Nanobody mutations at the interface with holo-[acyl-carrier-protein] synthase

Our target is holo-[acyl-carrier-protein] synthase from Chlamydia pneumoniae: MEIIHIGTDIIEISRIREAIATHGNRLLNRIFTEAEQKYCLEKTDPIPSFAGRFAGKEAVAKALGTGIGSVVAWKDIEVFKVSHGPEVLLPSHVYAKIGISKVILSISHCKEYATATAIALA

We start from this nanobody, numbered sequentially along its chain: QLQLVESGGGLVQAGGSMRLSCAASGFNENYIVGWHRQAPGKQRELVAKILGDFEFYDDSVKGRFTISRDNTKNTVYLQMNSLKVEDTAVYYCAAVPITIPGAKTYWGQGTQVTVSS

In silico complex, binder last:
């Protein structure tokens, strides 16, 4: 497998809270899948987990070279957790259209920031 | 300030049903609203919570209890079916705004639910 591209993103966790305050929690339904929301809501404070997934989706979109838009939408990128860390699910037509076989994702956060790095592989 | 008003508690036979209500004039979609319960001699425990369309349940109540929200009445409900004696507790409504980091939890006064055999 060859590295096609890398994407990274960093976000202030407070910006997720501000976005919800401005646009309402329906924003969560526009960005995050049902599974992502259920996972994050298991936390006492779900917002750092939402911020991590937001940064993850941005990083993936950058690694794909598309950004978030008509080719790859927010909910087309699903971040889920397995025993060794976060993984990414994309629709099969995205893999074919971009010419990739896998996306690797890493997410980290502290009190104030969430960051993610994604690598697209062919 | 958010003031929570619980209602609907009381005495019910095992196997029966009961519906709790939690109302506040200040509710909006940006609050996590939930129910906790405290049995005599035990710690307060989470029963269920809701944010928007998304619901979370403790394993002990899955399939028997349903949390729901009526935005037109600013009210959150807990429908409790197939009640067991071990469901006997004081039930507290709780609300936390998700837009404020480290926000305090608003608690209701509690409503007694007693399940008799």
């Amino acid at each position: 497998m060859e590295i096609i591209h890398i994407g990274t993103d960093i976000i202030e966790i407070s910006r997720i809270r501000e976005a919800i305050a401005t646009h309402g929690n329906r924003l969560l339904n526009r960005i995050f899948t049902e599974a992502e929301q259920k996972y994050c809501l298991e936390k006492t404070d779900p917002i750092p987990s939402f911020a991590g997934r937001f940064a993850g989706k941005e990083a993936v979109a950058k690694a794909l070279g598309t950004g978030i838009g008509s080719v790859v939408a927010w909910k087309d990128i699903e971040v889920f957790k397995v025993s060794h860390g976060p993984e990414v699910l994309l629709p099969s037509h995205v893999y074919a259209k971009i010419g990739i076989s896998k996306v690797i994702l890493s997410i980290s956060h502290c009190k104030e920031y969430a960051t993610a790095t994604a690598i697209a592989l062919a | 300030q958010l003031q929570l008003v619980e209602s609907g508690g009381g005495l019910v036979q095992a196997g029966g049903s009961m519906r709790l209500s939690c109302a506040a004039s200040g509710f909006n979609e940006n609050y996590i609203v939930g129910w906790h319960r405290q049995a005599p001699g035990k710690q307060r425990e989470l029963v269920a919570k809701i944010l928007g369309d998304f619901e979370f349940y403790d394993d002990s109540v899955k399939g028997r209890f349903t949390i729901s929200r009526d935005n037109t009445k600013n009210t959150v409900y807990l429908q409790m079916n197939s009640l067991k004696v071990e469901d006997t507790a004081v039930y507290y409504c709780a609300a936390v705004p998700i837009t404020i980091p480290g926000a305090k939890t608003y608690w209701g006064q509690g409503t007694q639910v007693t399940v008799s055999s």

Every structure and outcome here comes from prediction, not from measurement.

1. We begin with N30S/G52H. The binder's N30, in CDR1, hydrogen-bonds to the backbone of target N25, a residue that G52, in CDR2, only grazes. Computed binding stays about level. S30 loses that bond, while H52 bonds to the backbone of target I20 and rests against G24, so a gain may offset a loss. The starting design remains our baseline.

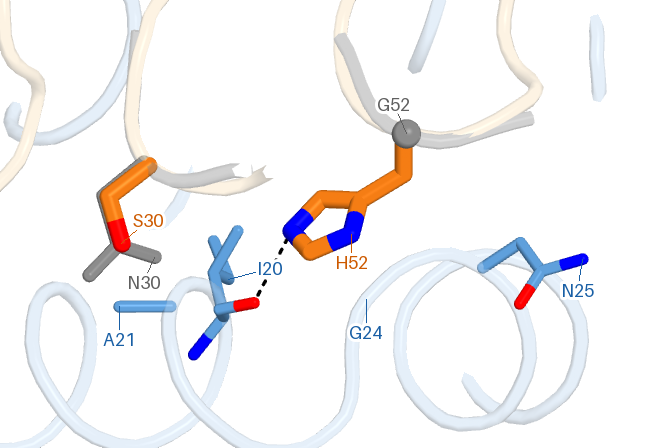
N30S/G52H with the old binder laid onto the new pose, showing old side chains in gray, new ones in orange and target I20, A21, G24 and N25 in blue. Here and below, any dashes link polar atoms that lie close in one sampled model; the text follows the consensus of the predictions, so the two can differ.

2. Next comes N30Q/G52N/F54W, which changes the same two positions plus F54, whose ring lies against target N29, E34 and Q37. Computed binding goes down. The mutant cannot be placed reliably on the target, so contacts can't tell us which mutation is responsible.

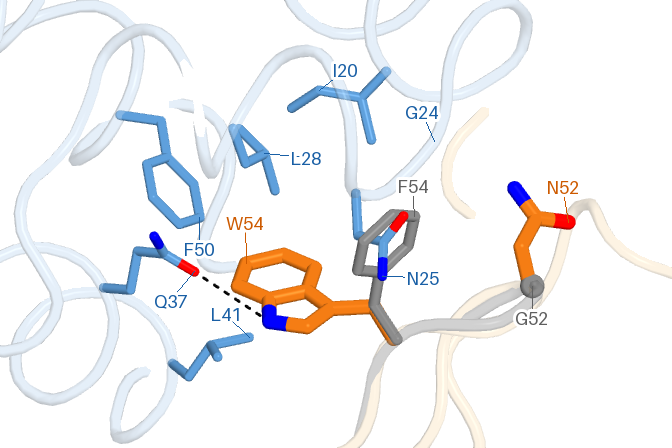
G52N/F54W with the old binder overlaid on the new pose, near target I20, G24, N25, L28, Q37 and L41.

3. Now take V96R in CDR3, where the valine makes no consistent contact. Computed binding hardly moves. The longer arginine reaches target T44, but the binder's I98 and P101 come away from target I20 and R17, which may cancel the benefit. We keep the baseline.

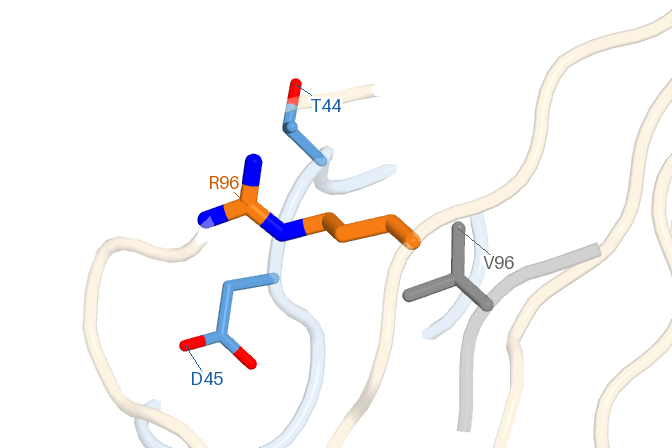
V96R beside target T44 and D45.

4. In N30H/D53Y/I98M, we replace N30, bonded to target N25; D53, which brushes target N29; and I98, which touches target I20 and bonds through its backbone to R17. Down goes computed binding. With no trustworthy pose, we can't assign the blame.

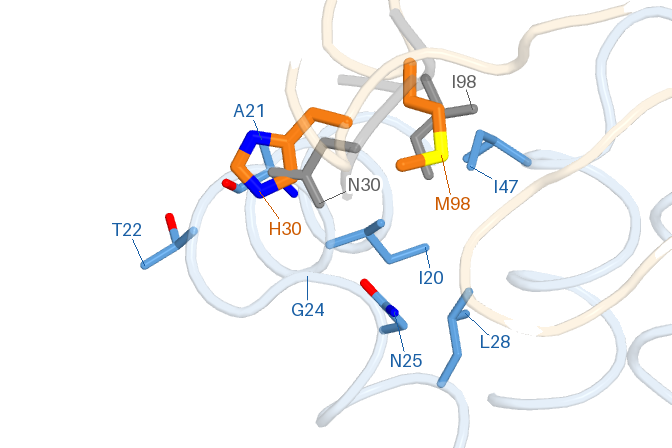
N30H/I98M among target I20, A21, G24, N25, L28 and I47.

5. Consider D53E/F56L/V96R. D53 skims target N29, F56 leans on target E42, and V96 has no steady partner. Computed binding goes up sharply, and this mutant becomes the baseline. L56 now touches target L41 as well as E42, R96 hydrogen-bonds to the backbone of target T44, and E53 still only skims N29. Leucine may fit beside L41 better than a rigid ring does. Since V96R alone changed little, the gain probably needs the other mutations, but we can't separate their shares.

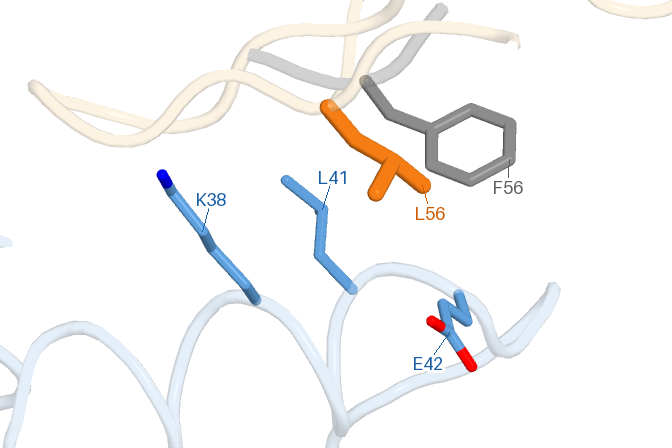
F56L beside target K38, L41 and E42.

6. Back in CDR1, we try E29T, where the glutamate's backbone bonds to target N25. Computed binding goes down. T29 has no stable contact, and neighboring N30 loses its own bond to the N25 backbone. The loop probably shifts, and new contacts from the binder's E53 to N25 apparently don't compensate.

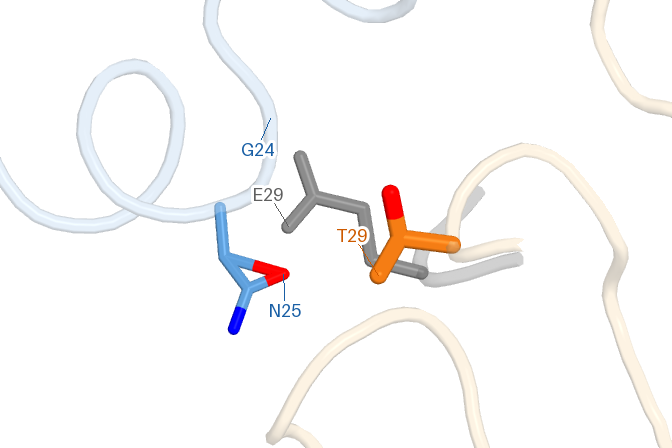
E29T near target G24 and N25.

7. I32V trims one carbon from a side chain that sits against target L41 and P46. This sends computed binding down. Valine keeps L41 but no longer reaches P46, suggesting that the position needs enough nonpolar length to span both.

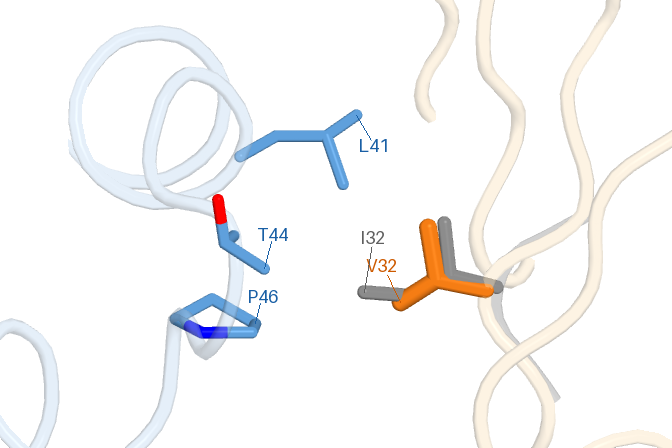
I32V with target L41, T44 and P46.

8. What about I98L? In this baseline, I98 nestles against target I20, P46 and I47, with its backbone bonded to R17. Computed binding goes down steeply, and no dependable pose emerges. Leucine has the same size but branches farther from the backbone, so shape may matter here, either for packing or for the conformation of CDR3.

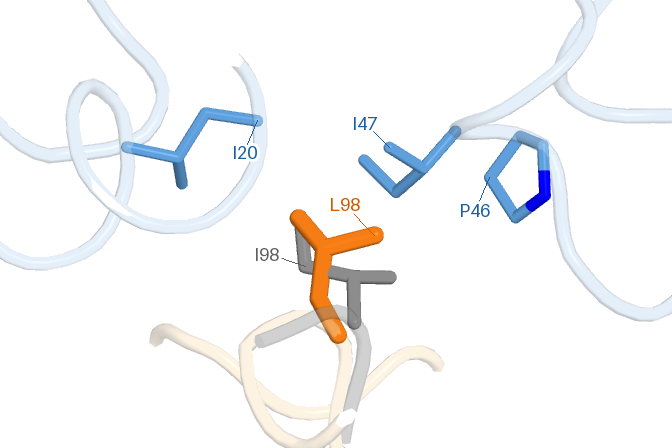
I98L with target I20, P46 and I47.

9. We turn to F54T/E55T. F54 lies against the target around N29 and Q37, while E55 just brushes K38 and L41. Computed binding goes up, and we carry both mutations forward. T54 hydrogen-bonds to target Q37 and contacts K38 and L41, and the backbone of T55 bonds to K38. Meanwhile, the binder's N30 switches its bond from target N25 to A21. Threonine, with a hydroxyl and a methyl, plausibly suits this partly polar helix, though neither mutation is tested alone.

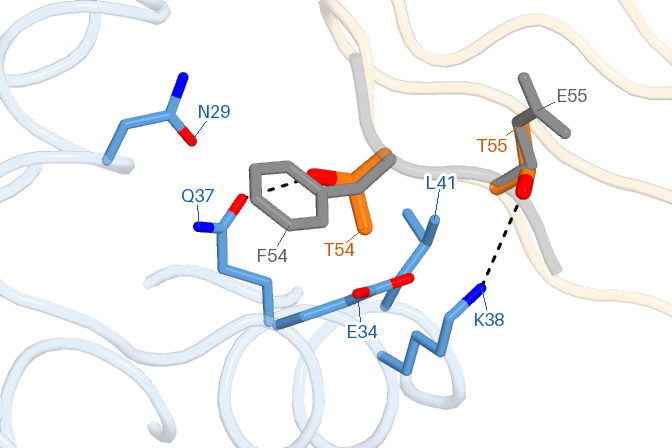
F54T/E55T with target N29, E34, Q37, K38 and L41.

10. The mutant G52T/T99Y alters two light contacts, G52 with target N25 and T99 with target R17 and A21. Computed binding is essentially unchanged, so the baseline stands. T52 meets target G24 and hydrogen-bonds to N25, while Y99 stays marginal. The contacts don't explain why the added bond brings no gain.

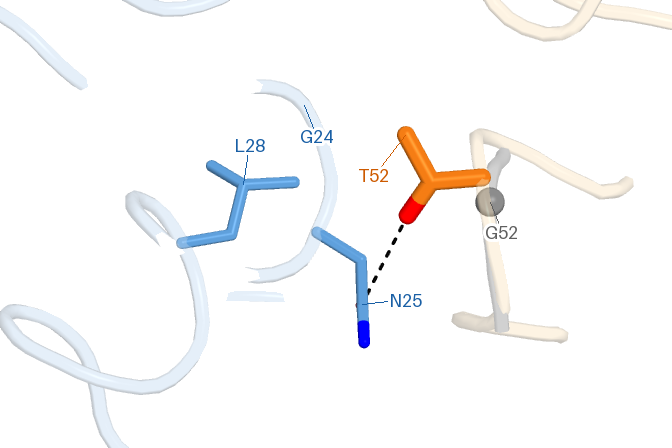
G52T near target G24, N25 and L28.

11. Now for T55I/R96L. The backbone of T55 bonds to target K38, and R96 bonds to the backbone of target T44 while lying against D45. Computed binding holds steady, and we retain T55 and R96. Both bonds disappear, but L96 still touches T44 and the binder's I98 regains target I20. Perhaps those bonds contribute little, or the packing makes up for them.

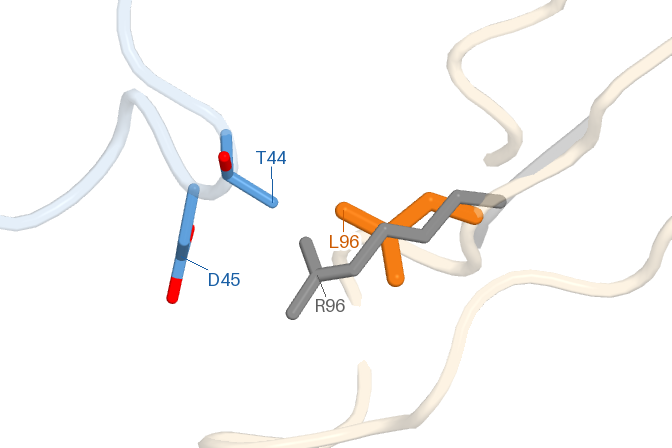
R96L beside target T44 and D45.

12. Farther along CDR3 is I100E/P101N. I100 grazes target R17, and P101 rests on it. We see no real change in computed binding and keep neither mutation. E100 forms no salt bridge with R17, and N101 only brushes the target, so these positions seem peripheral.

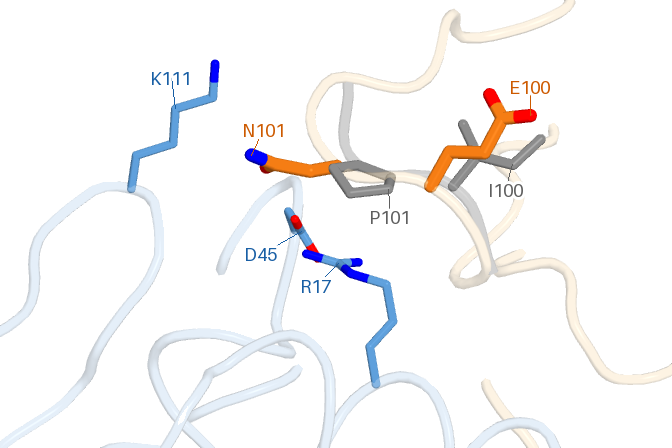
I100E/P101N near target R17, D45 and K111.

13. With E53Q/I100Q, we change E53, which touches target N25 and bonds to it through the backbone, and I100, at the fringe of target R17. Computed binding stays put, as does the baseline. Q53 preserves the backbone bond and Q100 remains at the fringe, suggesting that the charge at 53 is dispensable.

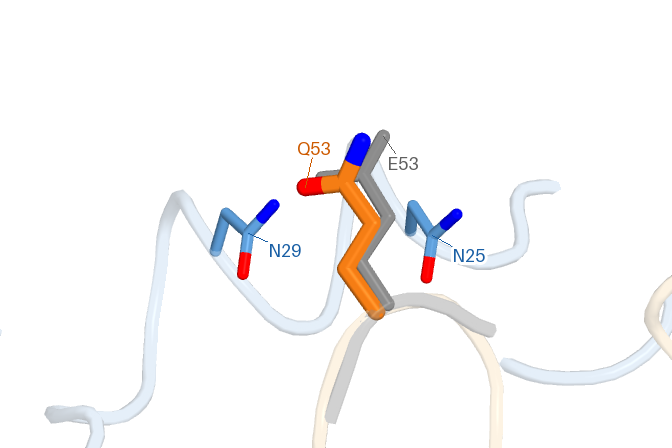
E53Q with target N25 and N29.

14. Take G52F, where the glycine scarcely reaches target N25. Up goes computed binding, and this is our new baseline. The ring settles against target I20, G24, N25 and L28. Covering the nonpolar I20 and L28 is the likely benefit. Histidine, asparagine and threonine are more polar and brought no gain here, although each came with other mutations.

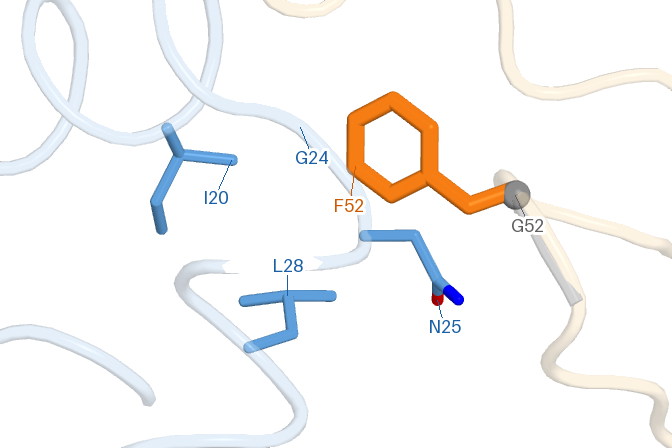
G52F with target I20, G24, N25 and L28.

15. R96Y replaces an arginine that bonds to the backbone of target T44 and now forms a salt bridge with D45. Computed binding is much the same, so arginine stays. Tyrosine lies against both residues and hydrogen-bonds to D45, so a positive charge appears optional.

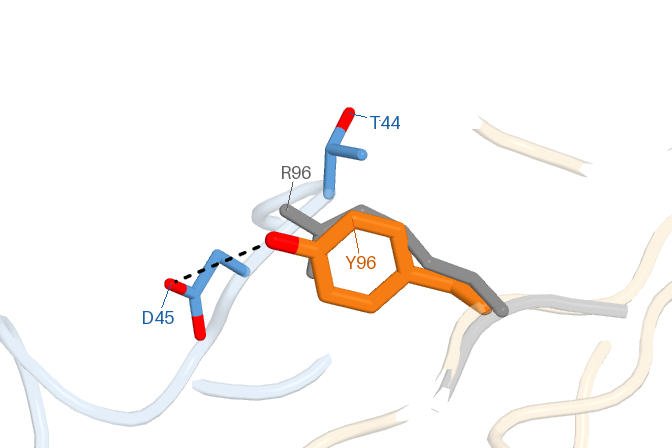
R96Y beside target T44 and D45.

16. Here is E53Y/I98D. E53 hydrogen-bonds to target N25, and the backbone of I98 bonds to target R17. Computed binding goes a long way down, and the pose is too uncertain to interpret. A charge may be poorly tolerated where even leucine could not stand in for isoleucine, but Y53 could also contribute.

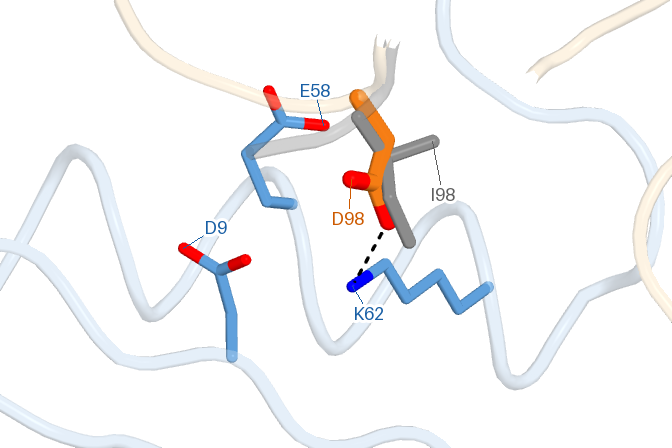
I98D with the old binder overlaid on the new pose, near target D9, E58 and K62.

The best design overall is mutant 14, which carries G52F/D53E/F54T/E55T/F56L/V96R. Its computed binding is far above that of the start, and its interface is predicted with confidence.

Here is its sequence: QLQLVESGGGLVQAGGSMRLSCAASGFNENYIVGWHRQAPGKQRELVAKILFETTLYDDSVKGRFTISRDNTKNTVYLQMNSLKVEDTAVYYCAARPITIPGAKTYWGQGTQVTVSS

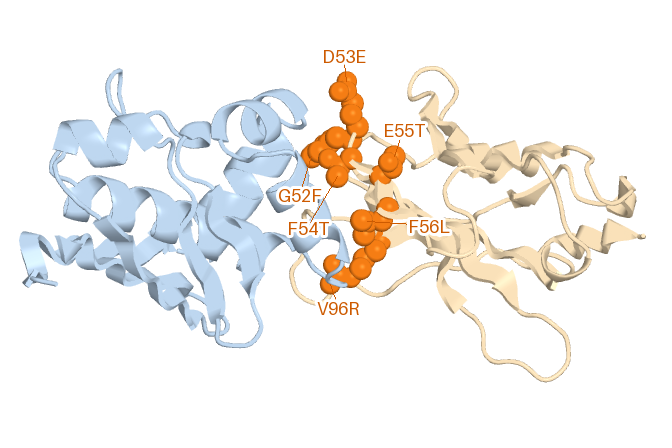
The whole final complex, with the target pale blue, the binder pale orange and side chains that differ from the start as orange spheres.

So what does this target want? The predictions favor nonpolar packing around target L41, supplied by the binder's I32, L51 and L56, with K49 bonding to the nearby target backbone. They favor a hydrophobic ring at binder position 52, against target I20 and L28, and threonines at 54 and 55, taken as a pair, along target Q37 and K38. The binder's N30 and E53 add hydrogen bonds to target A21 and N25.

Binder position 96 reaches target T44 as arginine, leucine or tyrosine, with similar computed binding, and positions 99 to 101 tolerate the changes tried. The predictions argue against shortening the binder's I32 or putting threonine in place of E29. Above all, they favor keeping isoleucine at 98: computed binding goes down in every mutant that replaces it, even when the only change is to leucine.